# Side-chain preferences of an antibody Fv modelled against a Devosia DUF2147 protein

The target is a DUF2147 domain-containing protein from an unclassified Devosia: MLKAIAWGLVTMLLSMVPEWAKAEEPALAGRWTSADRSSVIEIAGCADMAGALCATVLADKPAAGEPSLAGKLVGVNFAPIRGGWAGQILTGDGSALPATITLPNITQLDLKVCMMAVFCDEISYYRVGG

The starting Fv is: VH: EVQLVESGGGLVQPGGSLRLSCAASGFTISSYTMHWVRQAPGKGLEWVAYIWPSKGQTDYADSVKGRFTISADTSKNTAYLQMNSLRAEDTAVYYCARVYGVEHPYLGNAGSYWGQGTLVTVSS VL: DIQMTQSPSSLSASVGDRVTITCRASQDVDVWLAWYQQKPGKAPKLLIYSASNLQSGVPSRFSGSGSGTDFTLTISSLQPEDFATYYCQQNYSLPLTFGQGTKVEIK

In silico complex, binder last:
Amino acid sequence: MLKAIAWGLVTMLLSMVPEWAKAEEPALAGRWTSADRSSVIEIAGCADMAGALCATVLADKPAAGEPSLAGKLVGVNFAPIRGGWAGQILTGDGSALPATITLPNITQLDLKVCMMAVFCDEISYYRVGG
Amino acid sequence: EVQLVESGGGLVQPGGSLRLSCAASGFTISSYTMHWVRQAPGKGLEWVAYIWPSKGQTDYADSVKGRFTISADTSKNTAYLQMNSLRAEDTAVYYCARVYGVEHPYLGNAGSYWGQGTLVTVSS
Amino acid sequence: DIQMTQSPSSLSASVGDRVTITCRASQDVDVWLAWYQQKPGKAPKLLIYSASNLQSGVPSRFSGSGSGTDFTLTISSLQPEDFATYYCQQNYSLPLTFGQGTKVEIK
Repeated sequence: MLKAIAWGLVTMLLSMVPEWAKAEEPALAGRWTSADRSSVIEIAGCADMAGALCATVLADKPAAGEPSLAGKLVGVNFAPIRGGWAGQILTGDGSALPATITLPNITQLDLKVCMMAVFCDEISYYRVGG
Repeated sequence: EVQLVESGGGLVQPGGSLRLSCAASGFTISSYTMHWVRQAPGKGLEWVAYIWPSKGQTDYADSVKGRFTISADTSKNTAYLQMNSLRAEDTAVYYCARVYGVEHPYLGNAGSYWGQGTLVTVSS
Repeated sequence: DIQMTQSPSSLSASVGDRVTITCRASQDVDVWLAWYQQKPGKAPKLLIYSASNLQSGVPSRFSGSGSGTDFTLTISSLQPEDFATYYCQQNYSLPLTFGQGTKVEIK
């Protein structure tokens, strides 16, 4: 995590953008659904950090025995990096895991999350409405 | 609640075989790395093997390669360690652990959970 | 294989003491180091992941620091429940490897 991003160095895209240009959404912003359509997340500006994006679960269909995450903040502090965004995924046990997001195309979001250097998982989401 | 229960330990002669089971509840093992870690009496921790069922990945410590096989039966939500050609130095408490992975796109179930262990004694 | 060496092997301390335990990796493991606590007859419990991140439910008197090859676990004010054996573990590369352990005992 510490070596992946100098967080304070990646504010230029948003902090240098005129107010009228900020009305245009970052490519990552918007609503995204899982491949099986069991969940919808919303990615939007973080309440407590200008220039960063956060992810909130809007709706879900949790697996048997799992709690719903609807309304919960699950991704924090995503900031631009070369080729995508870097930030953290919040887990149900309170961990903050380093994660990166890429957009292979305008309708698909790929999330990579790692707890150990040797164990990383990748999850795809798809833009809602198109 | 997440629980891991190991079973199948016991006394076995050198050269013998034993199969350990790790029954999981409160989560589905397919999306997690499941590990075996052992501890010889009075000694430190030694990683033995892992399986990541959804990725079809396994690996082993050099001390057990060729003798031990880790596997999973996702329909029974259970991981296994088949131990062959057992040696006195394999004597240990064997712990099953869930360390990393995601079961679902929410990532809300990541964590590190351990069973209470099962004792394997290899002795004549 | 990456070897992990802890120091000291054991220590005696009193309730309220500040305790530090060090861990050295034989190769650069970046920040991919965990700390575990183990009490007699119990499974290990994760305290710290990625060198400095406190696992949920672990008291804030525990902290971790370091990167590369040199890491430190600190207990700022030792409590009666903290008498245990502590292990570092690198998870940068397979095979995963643990330090030999540090036993913290009552003085």

Numbering runs sequentially along each chain. Binder residues carry the prefix VH or VL, and unprefixed residues belong to the target. All structures and binding outcomes here are computed predictions, not measurements.

The site centres on the largely hydrophobic target loop M115–C120, whose F119 sits among VH T33, H35, Y50 and W52. CDR-H3 extends towards L69 and Y125, while CDR-L2 meets D93 and S95. Each mutant is built on, and compared with, the best design so far.

## Mutant 1

VH G111K accompanies VL W32D, S50L and L94V. VL W32 lies against M115–A117 and VL L94 against V118; the other two barely reach the target. Predicted binding worsens. VL D32 retains only A117, probably because a short carboxylate covers the methionines poorly.

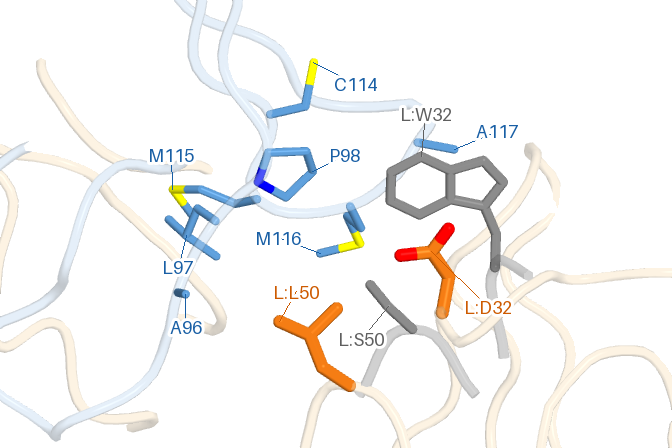
VL W32D and S50L near A96 and M115–A117, with old side chains gray, new ones orange and target residues blue. Here and below, any dashes link polar atoms that lie close in one sampled model; the text counts only contacts that most of the models share.

## Mutant 2

The changes are VH P105F, G108E and A110S with VL W32Y. VH P105 touches Y125, VH G108 hydrogen-bonds to G92 through both backbones, VH A110 grazes L97, and VL W32 covers M115–A117. I'd call this a predicted loser for binding. No reliable pose emerges, so the cause remains open.

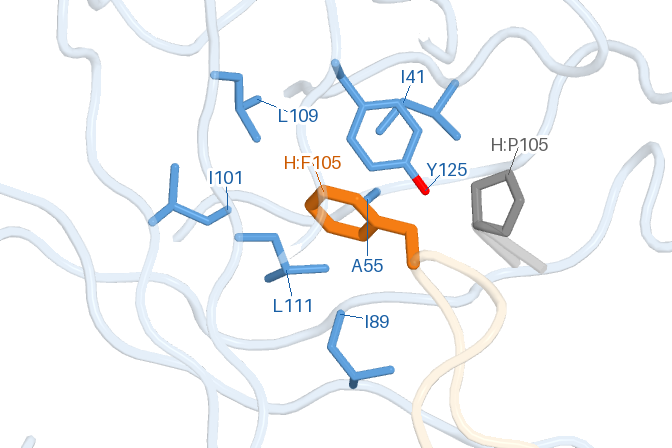
VH P105F overlaid on the earlier pose, near I89, L111 and Y125.

## Mutant 3

VH G26A, Y100K and V102S join VL S56D. VH Y100 spans V113–M115 and F119–D121, VH V102 touches D121 and I123, VL S56 bonds to the D93 backbone, and VH G26 is peripheral. These changes lower predicted affinity. The pose is uncertain, though both new charges could be unwelcome.

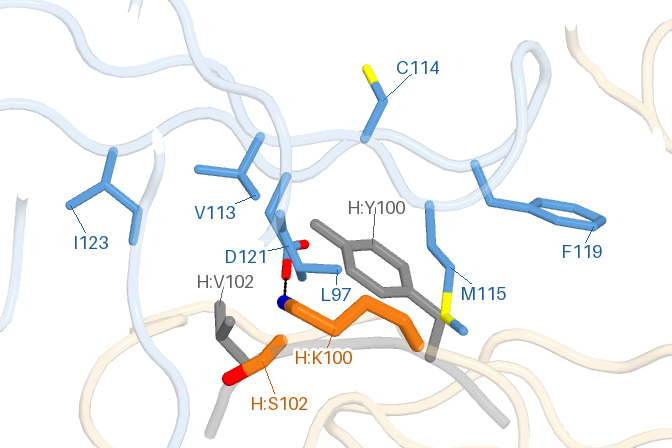
VH Y100K and V102S near V113, M115 and D121.

## Mutant 4

VH W52Y, Y100V and P105F come with VL N91D. The old residues contact, respectively, F119–D121, the region around M115, Y125, and M116–A117. The predicted outcome is a loss of affinity. VH F105 reaches many hydrophobic residues, but VH Y52 leaves F119 and VH V100 keeps only M115, which may outweigh that gain.

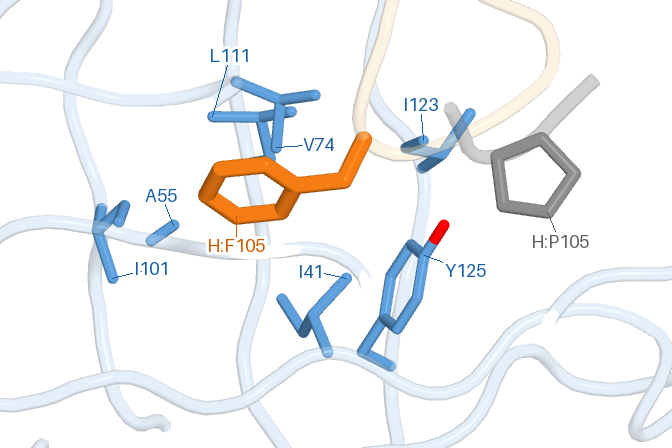
VH P105F near V74, L111 and Y125, with the old binder overlaid on the new pose.

## Mutant 5

This mutant carries VH Y50I and S112H with VL D28E and Q55H. VH Y50 touches F119 and VL Q55 hydrogen-bonds to D93 and S95; the others contribute little contact. Modelled binding weakens. VL H55 loses both bonds and the VH K55–D121 salt bridge disappears, suggesting a polar cost.

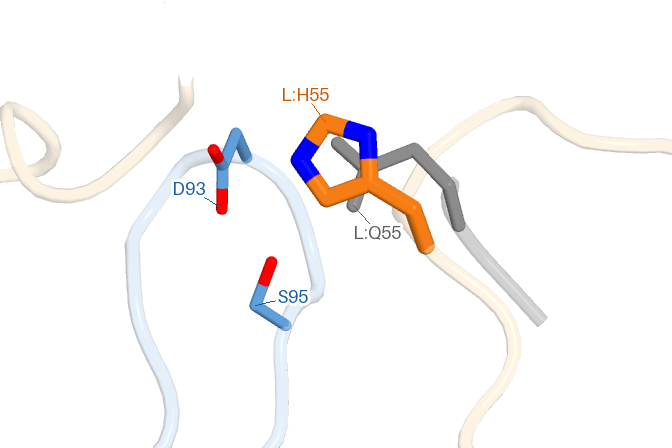
VL Q55H beside D93 and S95.

## Mutant 6

VH V99N and N109Q accompany VL W32I. VH V99 and VL W32 both rest on M116, while VH N109 has no stable partner. I'd call this a heavy loser for predicted binding. No dependable pose results; reduced hydrophobic cover of M116 is one possible cause.

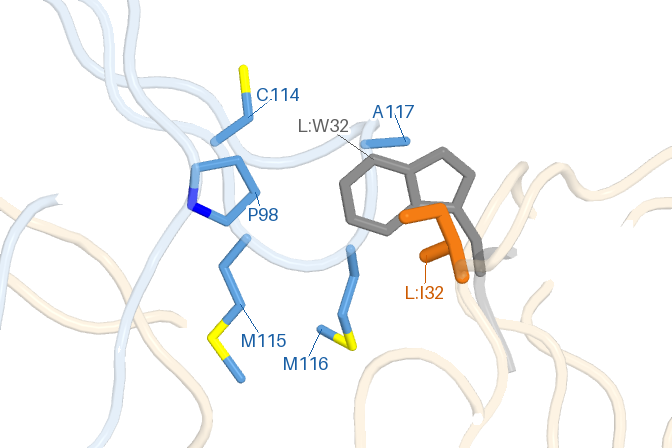
VL W32I near P98 and C114–A117.

## Mutant 7

The changes are VH G101Y, Y106F and N109D with VL N91T. VH Y106 touches V57 and L69, VL N91 holds M116 and the A117 backbone, and the other two lack steady contacts. Introducing them raises predicted affinity, and all four are carried forward.

VH F106 now packs against L69, V74 and I89 and gains a backbone bond to G92. Shedding the hydroxyl plausibly suits this nonpolar patch, although no change is isolated. VL T91 preserves the earlier contacts, and the gain comes despite VH D109 lying near the like-charged D93.

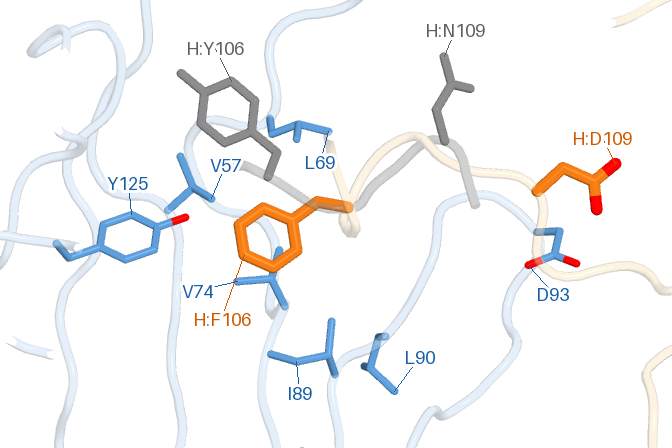
VH Y106F and N109D near L69, V74, I89 and D93.

## Mutant 8

VH L107T, G108L and A110Y alter residues that contact, respectively, E66 and L69, the G92 backbone, and D93 and L97. The prediction is a loss of affinity. VH T107 barely reaches L69, and both backbone bonds to G92 vanish, perhaps because glycine permits a closer approach.

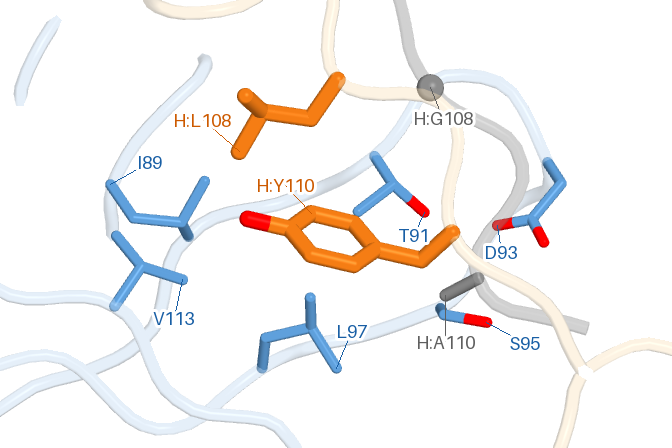
VH A110Y and G108L near I89, T91 and L97.

## Mutant 9

VH L107F and G108I join VL Y49F and L96R. The VH pair contacts E66, L69 and G92; VL Y49 bonds to the A96 backbone, and VL L96 borders M116 and F119. Predicted binding worsens sharply. The pose is unresolved, but a lost hydroxyl and a charge beside the hydrophobic loop are plausible liabilities.

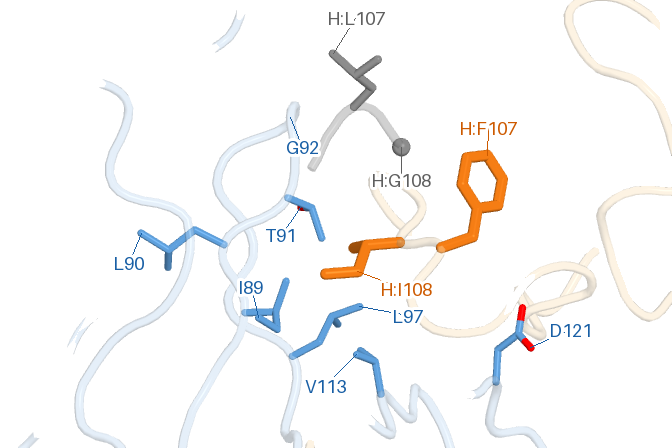
VH G108I and L107F overlaid on the earlier pose, near I89–G92.

## Mutant 10

VH Y100S, P105I and F106Y replace residues now touching L97, I123 and the L69/V74/I89 patch, respectively. I'd expect a loser for binding here, going by the model. VH Y106 keeps only L69 and loses the G92 bond, consistent with the patch preferring phenylalanine.

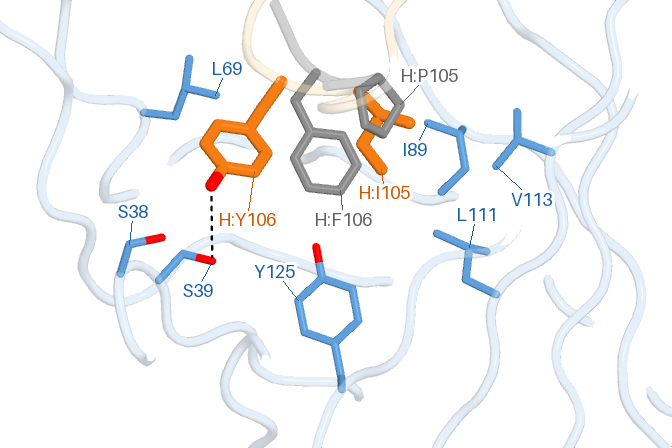
VH F106Y and P105I near L69, I89 and Y125.

## Mutant 11

VH V99F and A110K come with VL S56R and T91I. VH V99 and VL T91 flank M116, VH A110 meets D93 and L97, and VL S56 skims D93. The changes greatly lower predicted affinity. No trustworthy pose is found; with every side chain enlarged, crowding is possible.

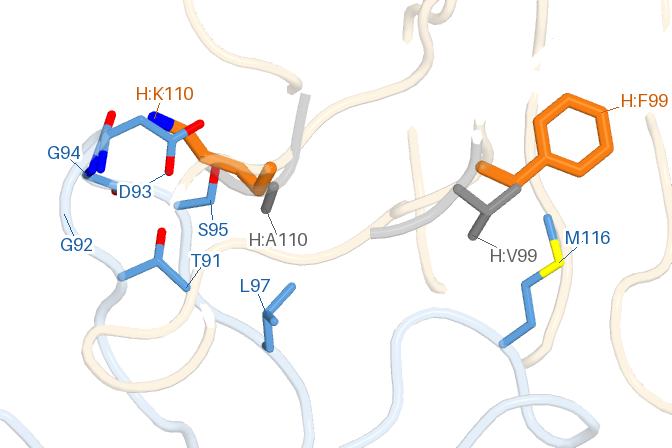
VH A110K and V99F overlaid on the earlier pose, near D93, L97 and M116.

## Mutant 12

VH P105S and A110D accompany VL W32M and S50Y. The VH residues touch I123, D93 and L97; both VL residues meet P98, and VL W32 also covers C114, M116 and A117. The predicted outcome is a large loss of affinity. VL Y50 adds hydrogen bonds, but VL M32 keeps only A117 and VH D110 faces D93, so lost packing and repulsion may dominate.

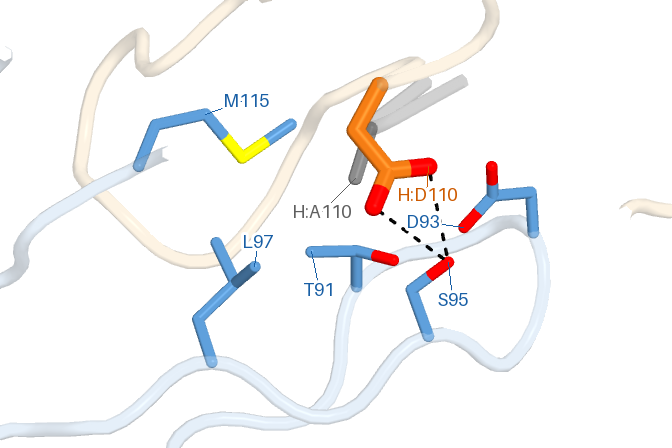
VH A110D near D93, S95 and L97.

## Mutant 13

VH F106Y and G111S join VL L94V, at positions that fill the L69 patch, graze D93 and touch V118, respectively. Computed binding declines. VH Y106 bonds to Y125 and VH S111 to D93, yet the former loses I89 and G92, and VL V94 barely reaches V118. The new bonds apparently fail to compensate.

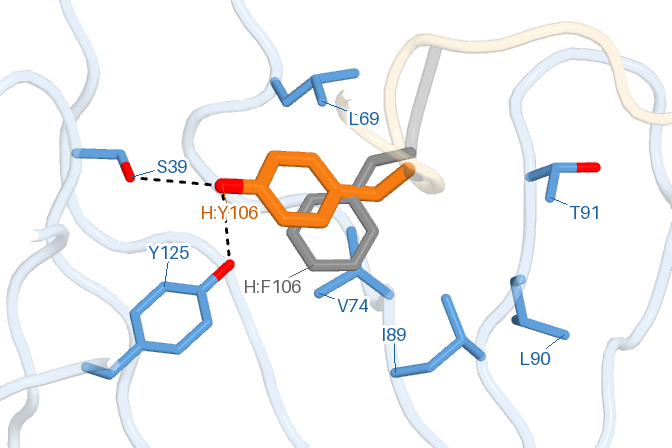
VH F106Y near L69, V74, I89 and Y125.

## Mutant 14

The changes are VH L107I and G108N with VL Y49M and T91W. The old residues hold, respectively, E66 and L69, G92, A96–L97 and M115, and M116–A117. I'd call this a major loser for predicted binding. Hydrogen bonds to the G92, A96 and A117 backbones all disappear, which probably loosens the interface.

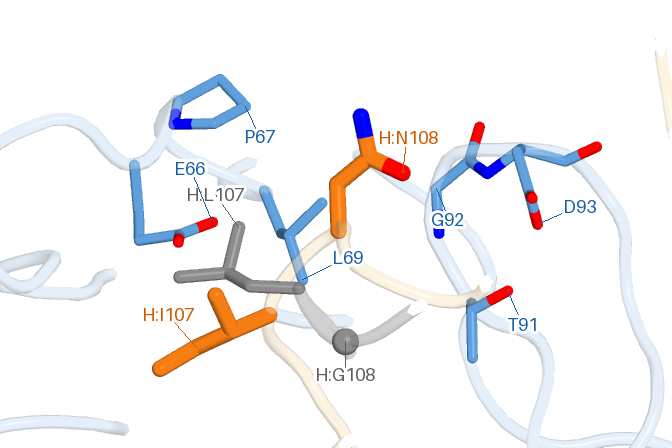
VH L107I and G108N near E66, L69 and G92.

## Mutant 15

VH Y100T, H104K and S112I come with VL V31I. Only VH Y100 has a steady contact, with L97. Introducing the set raises predicted affinity, and it becomes the best design so far.

VH T100 touches M115, VH I112 covers M115 and M116, VL I31 reaches P98, and VH K104 forms a salt bridge with E66. Recruiting three idle positions with complementary chemistry likely helps, although their shares cannot be separated.

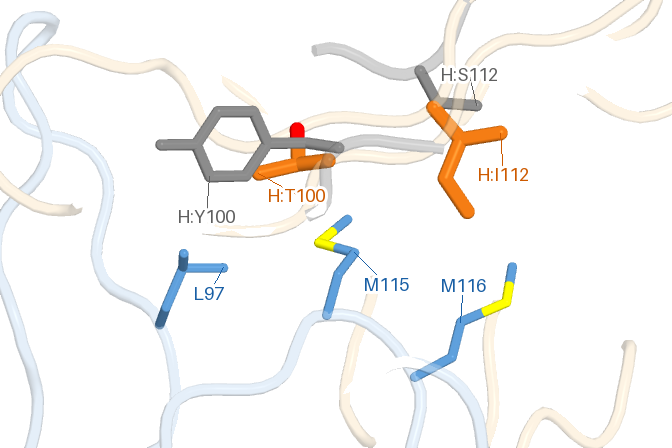
VH Y100T and S112I near L97, M115 and M116.

## Mutant 16

VH Q57S and V102S accompany VL Y92W. VH Q57 has no stable contact, VH V102 touches V113, and VL Y92 skims A117 and V118. The prediction is a gain of affinity, and all three changes are retained. VL W92 packs against A117, perhaps through its larger ring. VH S102 keeps V113; it also appeared in mutant 3, showing how little a grouped outcome says about one change.

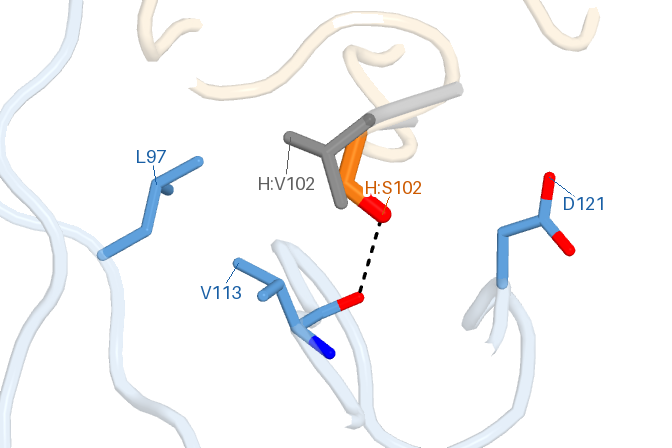
VH V102S near L97, V113 and D121.

## Mutant 17

VH P105L and F106P join VL T91W and S93M. The old residues contact, respectively, I123, the L69 patch and G92, M116–A117, and (faintly) V118. Predicted binding falls steeply. The pose shifts: VH L105 takes over I89, VH P106 lacks the amide hydrogen for backbone donation and loses G92, and VH V99 and T100 leave M115. New packing seems to come at the expense of established contacts.

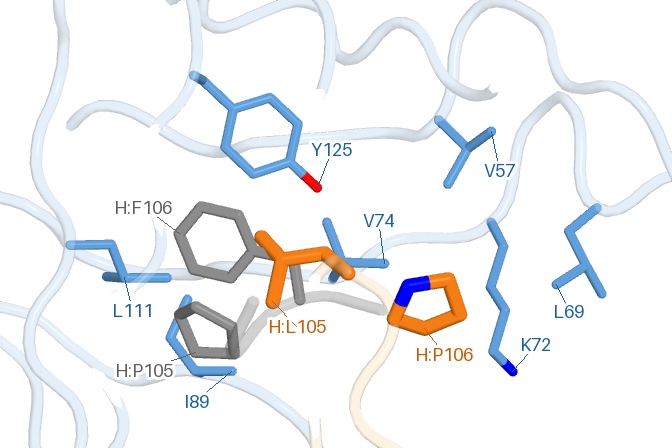
VH P105L and F106P near L69, V74 and I89, with the old binder overlaid on the new pose.

## What the predictions favor

The best design overall is mutant 16, which includes the changes from mutants 7 and 15. Its modelled interface is confident, and its predicted binding far exceeds that of the start.

Its sequence is: VH: EVQLVESGGGLVQPGGSLRLSCAASGFTISSYTMHWVRQAPGKGLEWVAYIWPSKGSTDYADSVKGRFTISADTSKNTAYLQMNSLRAEDTAVYYCARVTYSEKPFLGDAGIYWGQGTLVTVSS VL: DIQMTQSPSSLSASVGDRVTITCRASQDVDIWLAWYQQKPGKAPKLLIYSASNLQSGVPSRFSGSGSGTDFTLTISSLQPEDFATYYCQQTWSLPLTFGQGTKVEIK

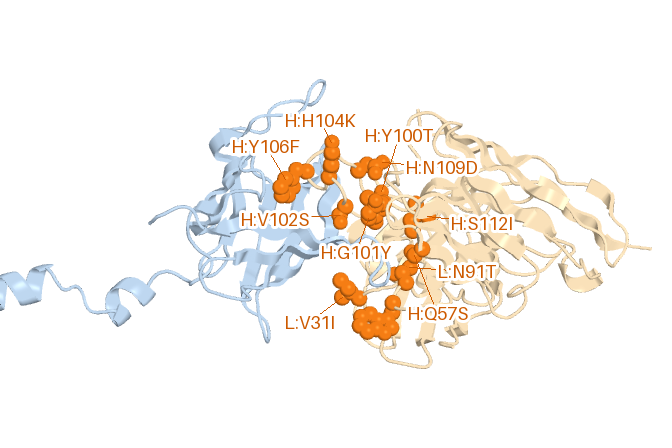
The final complex, with the target pale blue, the binder pale orange and changed side chains as orange spheres.

The predictions favor broad nonpolar cover of M115–F119: aromatics at VL 32, VL 92, VH 50 and VH 52, and aliphatic side chains at VH 99, VH 112 and VL 94. The L69/V74/I89 patch appears to prefer phenylalanine at VH 106, flanked by VH P105 and L107, with lysine at VH 104 pairing with E66. Target backbone bonds are maintained by VH G108 at G92, VL Y49 at A96 and the compact VL T91 at A117.

Because changes always came in groups, the cautions are inferences. The predictions argue against replacing VL W32, VH P105 or VH G108, putting bulk at VL 91, putting bulk or charge at VH 110, and trading hydrophobic packing for extra hydrogen bonds.